Scientist: The target is the acyl-CoA thioesterase-like N-terminal HotDog domain-containing protein from Pseudorhodoferax sp. Leaf274.

Target sequence: MVAGFAESAATLHLIEAIGGAKFPKCIDFSIDYLRSGRPEDTYASCEIVRLGARVALVQVRCWQGKGPDQPITVARGNFLLTEANP

Starting binder sequence: QLFRIKSPLPDAPDILRLFEVSSDLRVEIFKDGDRYIVRVVERGEDADTVLLEMSVRKKNAEVVARGAVRLLRQ

Computed backbone of the complex, before any changes:
Amino acid sequence: MVAGFAESAATLHLIEAIGGAKFPKCIDFSIDYLRSGRPEDTYASCEIVRLGARVALVQVRCWQGKGPDQPITVARGNFLLTEANP
Amino acid sequence: QLFRIKSPLPDAPDILRLFEVSSDLRVEIFKDGDRYIVRVVERGEDADTVLLEMSVRKKNAEVVARGAVRLLRQ
């Protein structure tokens, strides 16, 4: 699912950027579906727009065979940066 | 970095680390040339499929893989 894919990509991108001390939890996520997806591989790239102590804002662009300049989905979301607890 | 959704699992590379999530899901770390890859794989009866994979820096591979395990378990 493209929506779940974009949110997961943003979450994992944040984890790589912030390390293991905190775990991002999605506060909100807004998705614009620009064109219909095809049954083929979907790619995403993420940009951290703002990285605060408690909240991060991430943008996601999803595309398929036509490349990142012709995305099928763009999205953004805010993530609460919580302590990574057992 | 590139993520992809649901494709057939290619011929198995040498897996560096494996994290079982459930009977149907695992997270793998493997090396592709000079790149480290974190991959979420769903087991099927006839074939496994890749749900998501991500290029990561070597130093980040384990933390991203463990994050993926936590994400999948919630």

Colleague: However plausible they seem, the structures and binding effects here are all predictions, not measurements.

Scientist: The first candidate is Lys6→Arg, on the binder's first strand, where lysine only grazes the target's Asp41. Is it predicted to hold onto the target as well as before?

Colleague: Yes, about as well. Arginine keeps the positive charge and the same faint contact, so little changes. The starting design remains the running best.

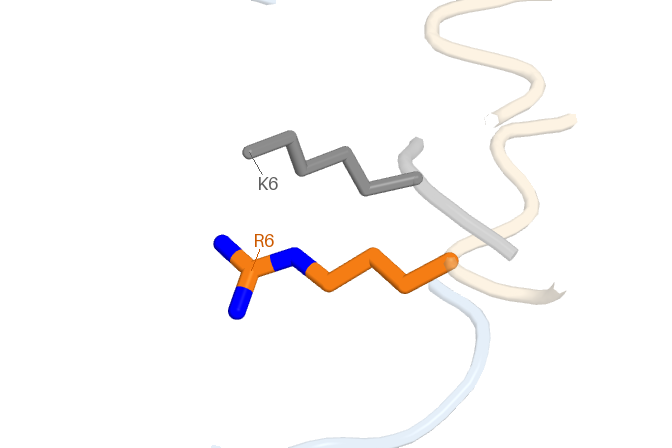
Lys6→Arg, with no target residue near enough to draw; close-ups show old side chains in gray, new ones in orange and target residues in blue. Dashes in these pictures mark polar contacts in a single prediction; the text goes by what most predictions agree on, which may be fewer bonds.

Scientist: Next is Leu52→Glu/Asn60→Phe/Val63→Leu. Leu52, on the fifth strand, rests against the target's Phe5 and Leu12. In the binder's helix, Asn60 hydrogen-bonds to target Glu16, and Val63 skims target Ile15, Gly19 and Gly20. A predicted upgrade or downgrade?

Colleague: A large downgrade, with no reliable placement of the binder. Putting a charge against greasy residues and removing a hydrogen-bonding side chain could both hurt, but the three effects can't be separated.

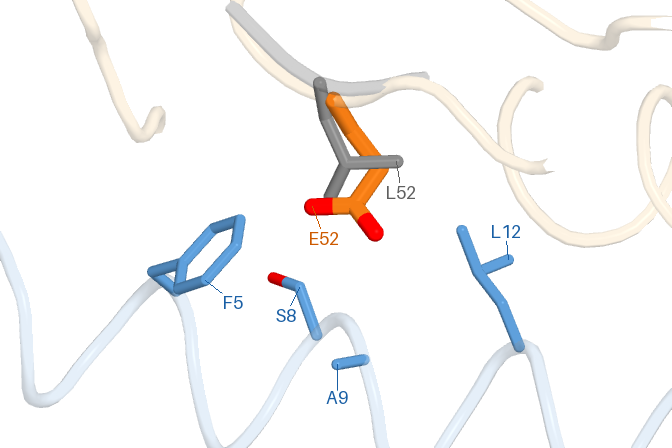
Leu52→Glu, laid onto the earlier pose, with target Phe5, Ser8, Ala9 and Leu12.

Scientist: The binder's terminal Gln1 lies against the target's His13 and hydrogen-bonds to it. Is Gln1→Ser computed to be better, worse or the same as the running best?

Colleague: About the same, so glutamine stays. Serine gives up His13 and just brushes target Tyr43 and Ala44. A hydrogen bond at a potentially mobile chain end may be worth little.

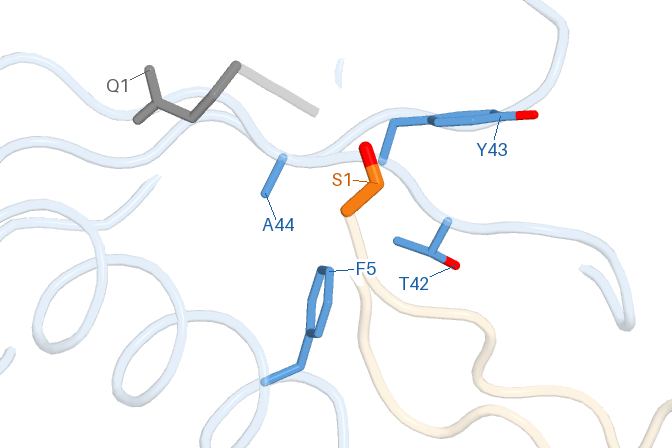
Gln1→Ser, with target Phe5, Thr42, Tyr43 and Ala44.

Scientist: Ser7, in the loop after the binder's first strand, has only a faint contact with target Asp41. True or false: Ser7→Pro strengthens predicted binding.

Colleague: False; it gets weaker. Proline makes no lasting contact with the target. It also restricts the backbone and lacks an amide hydrogen, which may suit this loop poorly.

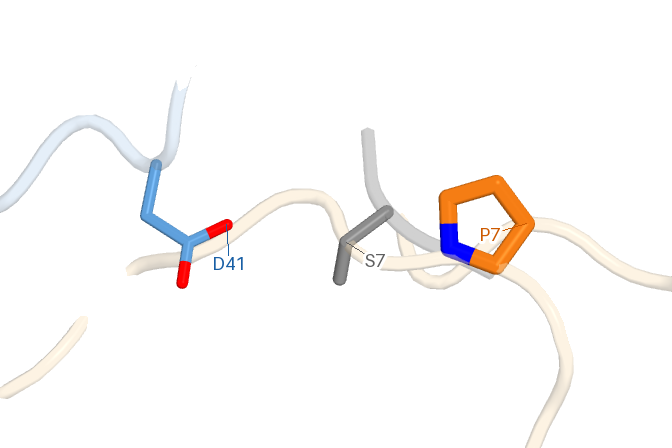
Ser7→Pro, with target Asp41.

Scientist: Leu71, on the binder's helix, sits against the target's Ser8 and Thr11. What's the predicted verdict on Leu71→Gln?

Colleague: Strongly detrimental. Glutamine keeps both neighbors and even hydrogen-bonds to Thr11. Elsewhere, binder Val63 meets target Ile15, while binder Asn60 loses its bond to target Glu16. The new hydrogen bond probably can't repay the cost of shielding a polar amide from water where leucine fits comfortably.

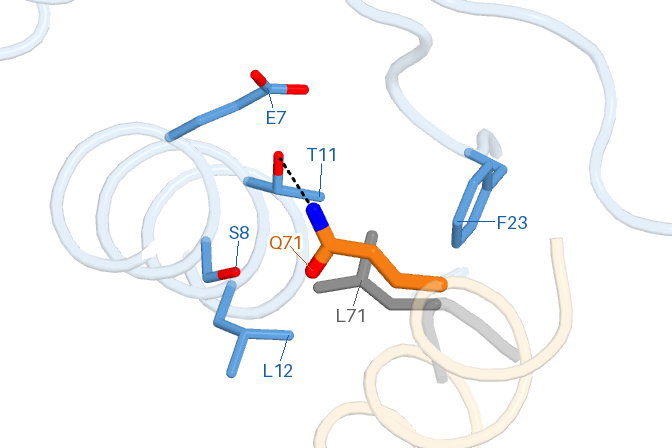
Leu71→Gln, with target Glu7, Ser8, Thr11, Leu12 and Phe23.

Scientist: Now Ile5→Val/Ser7→Val/Arg70→Ala. Binder Ile5 touches target Phe5 and makes a backbone hydrogen bond with target Thr42, and Ser7 grazes Asp41. Arg70, on the helix, leans on the target's Phe23, near its like-charged Lys25. Which way does predicted binding move?

Colleague: Downward. Val5 loses both contacts and merely skims Asp41, Val7 has no steady partner, and Ala70 still touches Phe23. The binder's helix gains contacts with target Leu12 and Ile15. A loosened first strand may outweigh those gains and any relief of charge repulsion, though no single replacement can be blamed.

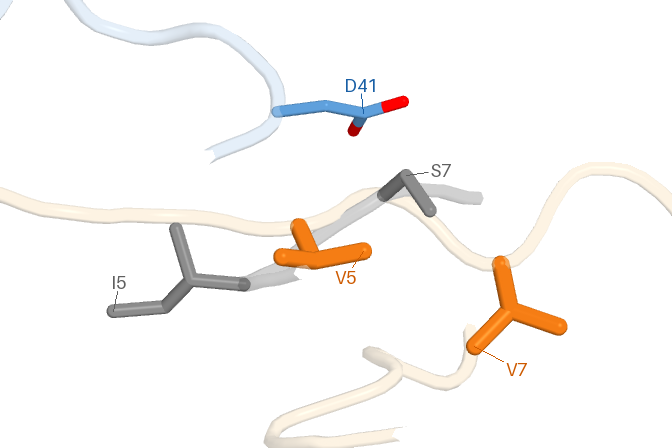
Ile5→Val and Ser7→Val, with target Asp41.

Scientist: Then Arg4→Met/Ile5→Val/Leu71→Gln. Arg4, on the first strand, lightly touches target Phe5, Asp41 and Thr42. Ile5 has its contacts with Phe5 and Thr42, and Leu71 with Ser8 and Thr11. Is the modelled hold as good as before?

Colleague: No, it holds on less well. Met4 reaches target Tyr43, Val5 keeps Phe5 but loses the backbone bond, and Gln71 stays beside Ser8 and Thr11. Leu71→Gln is a likely contributor, since it does harm alone, although the drop here is smaller.

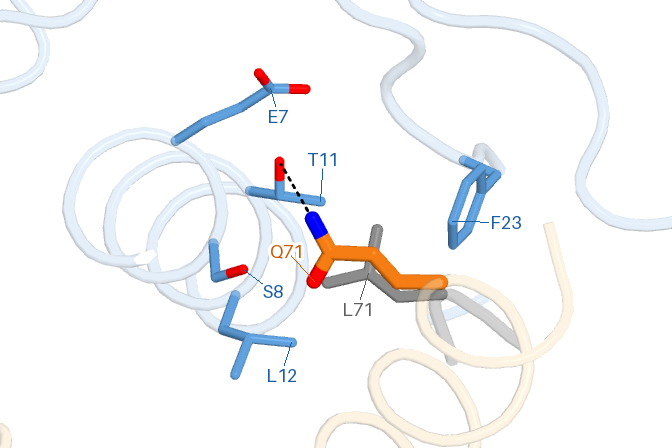
Leu71→Gln in the triple replacement, with target Glu7, Ser8, Thr11, Leu12 and Phe23.

Scientist: Ile5→Gln changes that same strand residue, which touches the target's Phe5 and pairs with the backbone of its Thr42. Is the prediction an upgrade or a downgrade?

Colleague: An upgrade, and this becomes the running best. Glutamine lies against the target's Met1 in place of the earlier contacts. A flexible polar side chain may suit a partly exposed spot, but the contacts alone don't explain the gain.

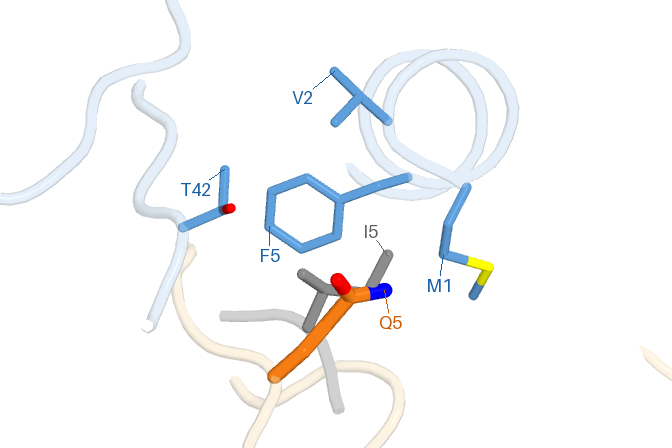
Ile5→Gln, with target Met1, Val2, Phe5 and Thr42.

Scientist: With Gln5 in place, binder Ser7 has no lasting contact with the target. Is Ser7→Pro now predicted to be better, worse or the same?

Colleague: Worse again. Proline finds no partner either, so the cost probably comes from the loop's shape rather than from a lost contact.

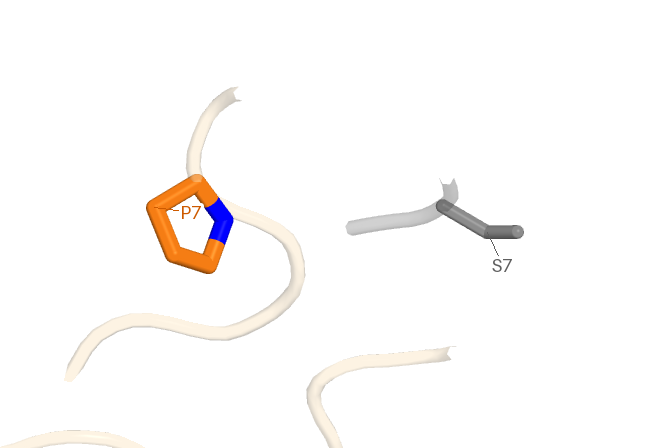
Ser7→Pro in the Gln5 design, with no target residue near enough to draw.

Scientist: Binder Leu52 now nestles against target Phe5, Ser8 and Leu12. True or false: Leu52→Lys strengthens computed binding.

Colleague: False; it gets far weaker, and no trustworthy pose emerges. This time the position is changed alone. Together with the earlier glutamate candidate, it suggests that this hydrophobic patch tolerates neither charge.

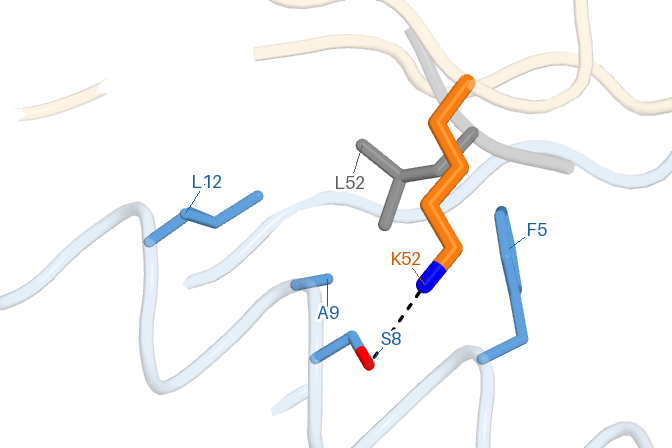
Leu52→Lys, with target Phe5, Ser8, Ala9 and Leu12.

Scientist: Next comes Leu2→Ile/Lys6→Arg/Val40→Ile. In the running best, Leu2 skims target Tyr43 and Ala44, Lys6 rests on target Asp41, and Val40, on the fourth strand, has no steady partner. The predicted verdict?

Colleague: Beneficial, so all three carry forward. Ile2 settles against the target's Tyr43 and Trp63, Arg6 grazes its Asp41, and Ile40 just reaches its Leu12. Binder Leu52 also picks up target Ala9. Snugger hydrophobic packing is a plausible reason, especially as Lys6→Arg alone is neutral in the starting design, but neither isoleucine is tested separately.

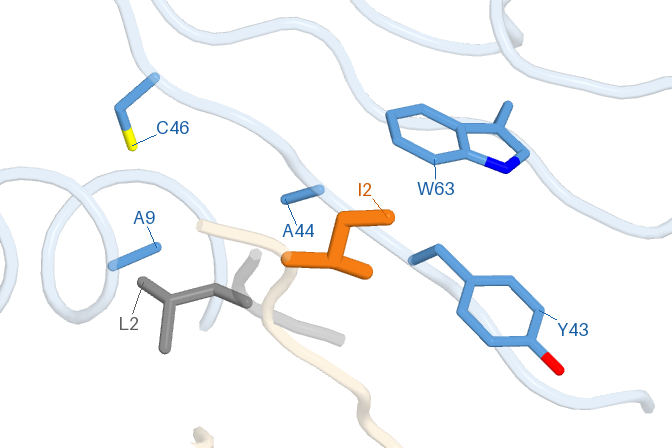
Leu2→Ile, with target Ala9, Tyr43, Ala44, Cys46 and Trp63.

Scientist: Binder Arg4 now forms a salt bridge with target Asp41 and lies against Tyr43. Which direction does predicted binding take with Arg4→Glu?

Colleague: Downward. Glutamate keeps no steady contact. Reversing the charge removes the salt bridge, and repulsion from Asp41 probably keeps the side chain away.

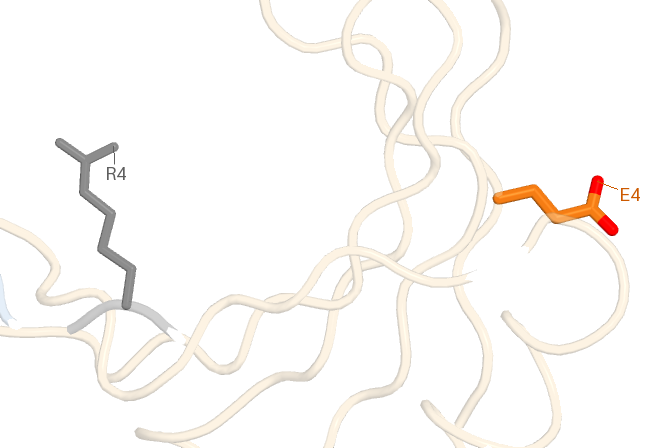
Arg4→Glu, with no target residue near enough to draw.

Scientist: Consider Arg6→Glu/Leu51→Ile/Leu52→Ala. Arg6 brushes the target's Asp41, Leu51 touches its Met1, and Leu52 covers its Phe5, Ser8, Ala9 and Leu12. Is this expected to hold on as well as before?

Colleague: No, far less well. Glu6 remains near the like-charged Asp41, Ile51 loses Met1, and Ala52 only skims Phe5. Binder Ile2 gains a backbone bond to target Ala44, but binder Phe3 loses packing against target His13 and Ala44. The gap left by alanine is a likely cause, though the other replacements may contribute.

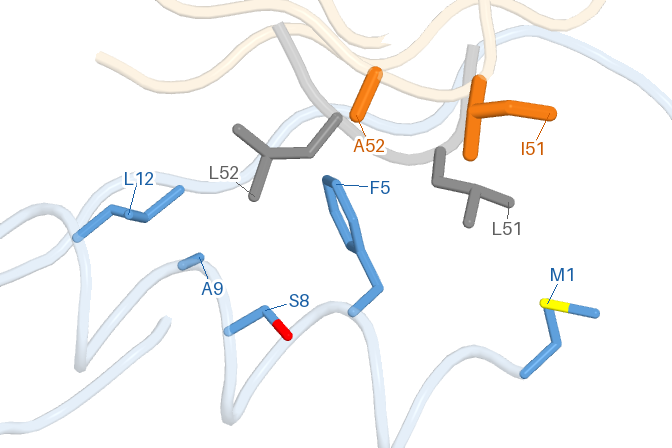
Leu52→Ala and Leu51→Ile, with target Met1, Phe5, Ser8, Ala9 and Leu12.

Scientist: Binder Ile40 only just reaches the target's Leu12. Is Ile40→Trp a modelled upgrade or downgrade?

Colleague: A downgrade. Tryptophan presses against target Ser8 and Leu12, but binder Leu51, Leu52 and Ala68 lose their contacts with target Met1, Ala9 and Leu12, respectively. The big ring seems to make room at its neighbors' expense.

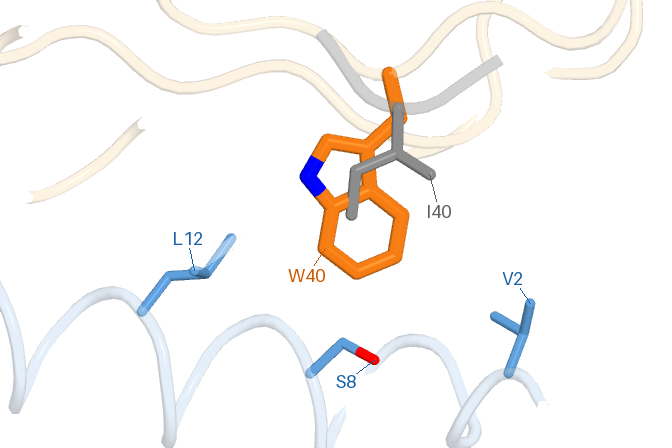
Ile40→Trp, with target Val2, Ser8 and Leu12.

Scientist: In the running best, binder Gln5 touches target Phe5 and has the backbone bond to Thr42. Is Gln5→Trp predicted to be better, worse or the same?

Colleague: Worse. Tryptophan keeps the bond and spreads over target Met1, Val2, Phe5 and Thr42, while binder Leu51 loses Met1. The ring may be competing for that surface. Glutamine outdoes both isoleucine and tryptophan, so extra hydrophobic bulk doesn't appear to help here.

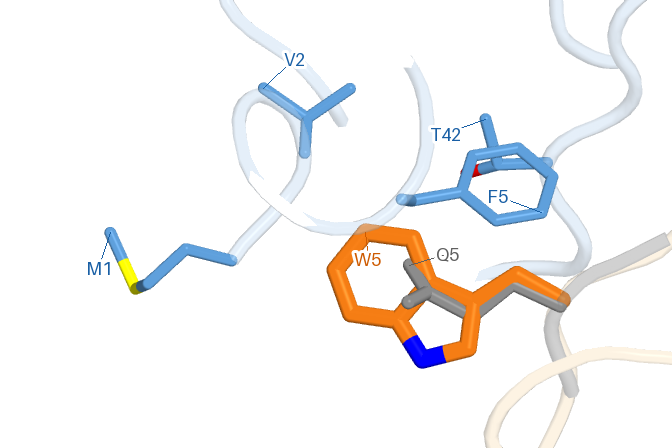
Gln5→Trp, with target Met1, Val2, Phe5 and Thr42.

Scientist: Asn60, on the binder's helix, now makes only slight contact with target Glu16. True or false: Asn60→Lys strengthens predicted binding.

Colleague: True, and it becomes the running best. Lysine hydrogen-bonds to the backbone of Glu16. Elsewhere, binder Gln1 rests on target His13 and Arg6 forms a salt bridge with target Asp41, though Leu51 loses target Met1. Lysine's reach probably helps, as may a positive charge near an acidic residue.

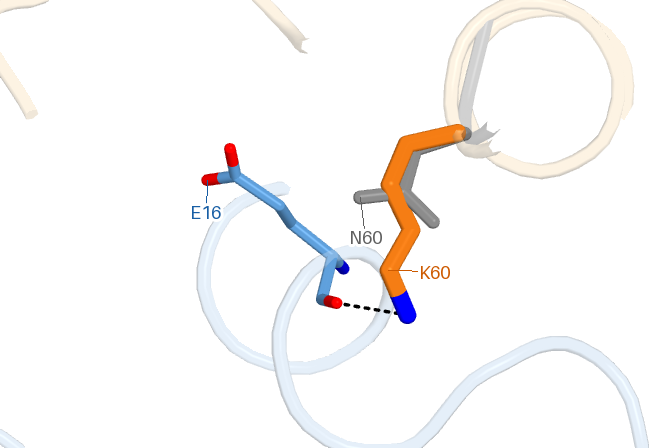
Asn60→Lys, with target Glu16.

Scientist: Ala68, further along that helix, sits against the target's Leu12. Which way does computed binding go with Ala68→Met?

Colleague: Downward. Methionine still touches Leu12, and the helix gains contacts with target Leu12, Glu16 and Gly19. But binder Gln1 and Arg4 lose hydrogen bonds to target Glu16 and Tyr43, and binder Phe3 loses target Phe5. The larger side chain may shift the binder and loosen its first strand.

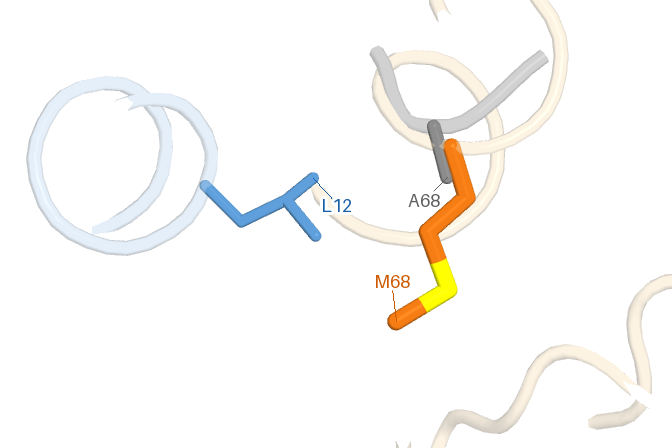
Ala68→Met, with target Leu12.

Scientist: Which design is best overall?

Colleague: The one carrying Leu2→Ile/Ile5→Gln/Lys6→Arg/Val40→Ile/Asn60→Lys. It is predicted to bind far better than the start, with a confidently modelled interface.

Its sequence is: QIFRQRSPLPDAPDILRLFEVSSDLRVEIFKDGDRYIVRIVERGEDADTVLLEMSVRKKKAEVVARGAVRLLRQ

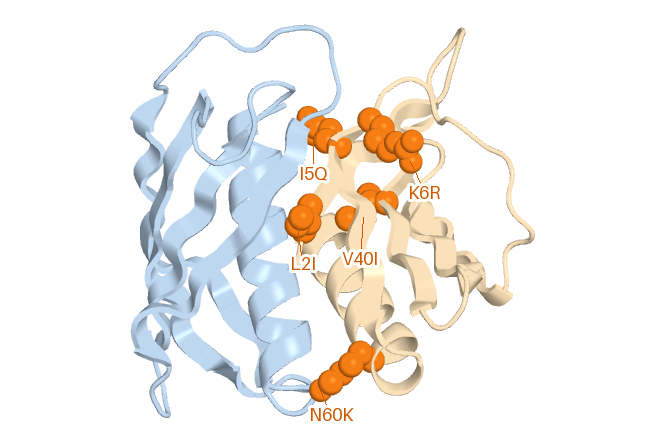
The final complex, with the target pale blue, the binder pale orange and the side chains that differ from the start as orange spheres.

Scientist: So what does this target want from a binder?

Colleague: The predictions favor hydrophobic cover for the target's helix around Phe5, Ser8, Ala9, Thr11 and Leu12. The binder supplies it with Phe3, Leu52, Met54, Ala68 and Leu71, and the leucines at 52 and 71 look especially important.

They also favor a first strand that pairs its backbone with target Ala44 and Thr42, through binder Phe3 and Gln5. Alongside it, Ile2 meets target Tyr43 and Trp63, and positively charged Arg4 and Arg6 meet target Asp41. On the binder's helix, a long hydrogen-bond donor, Lys60, suits the backbone of target Glu16, while Arg70 lies against target Phe23.

In the binder, the predictions argue against charge at 52 and probably a small residue there too, a polar amide at 71, an acid at 4, proline at 7, and bulky side chains at 5, 40 or 68, where added contacts come at the cost of others.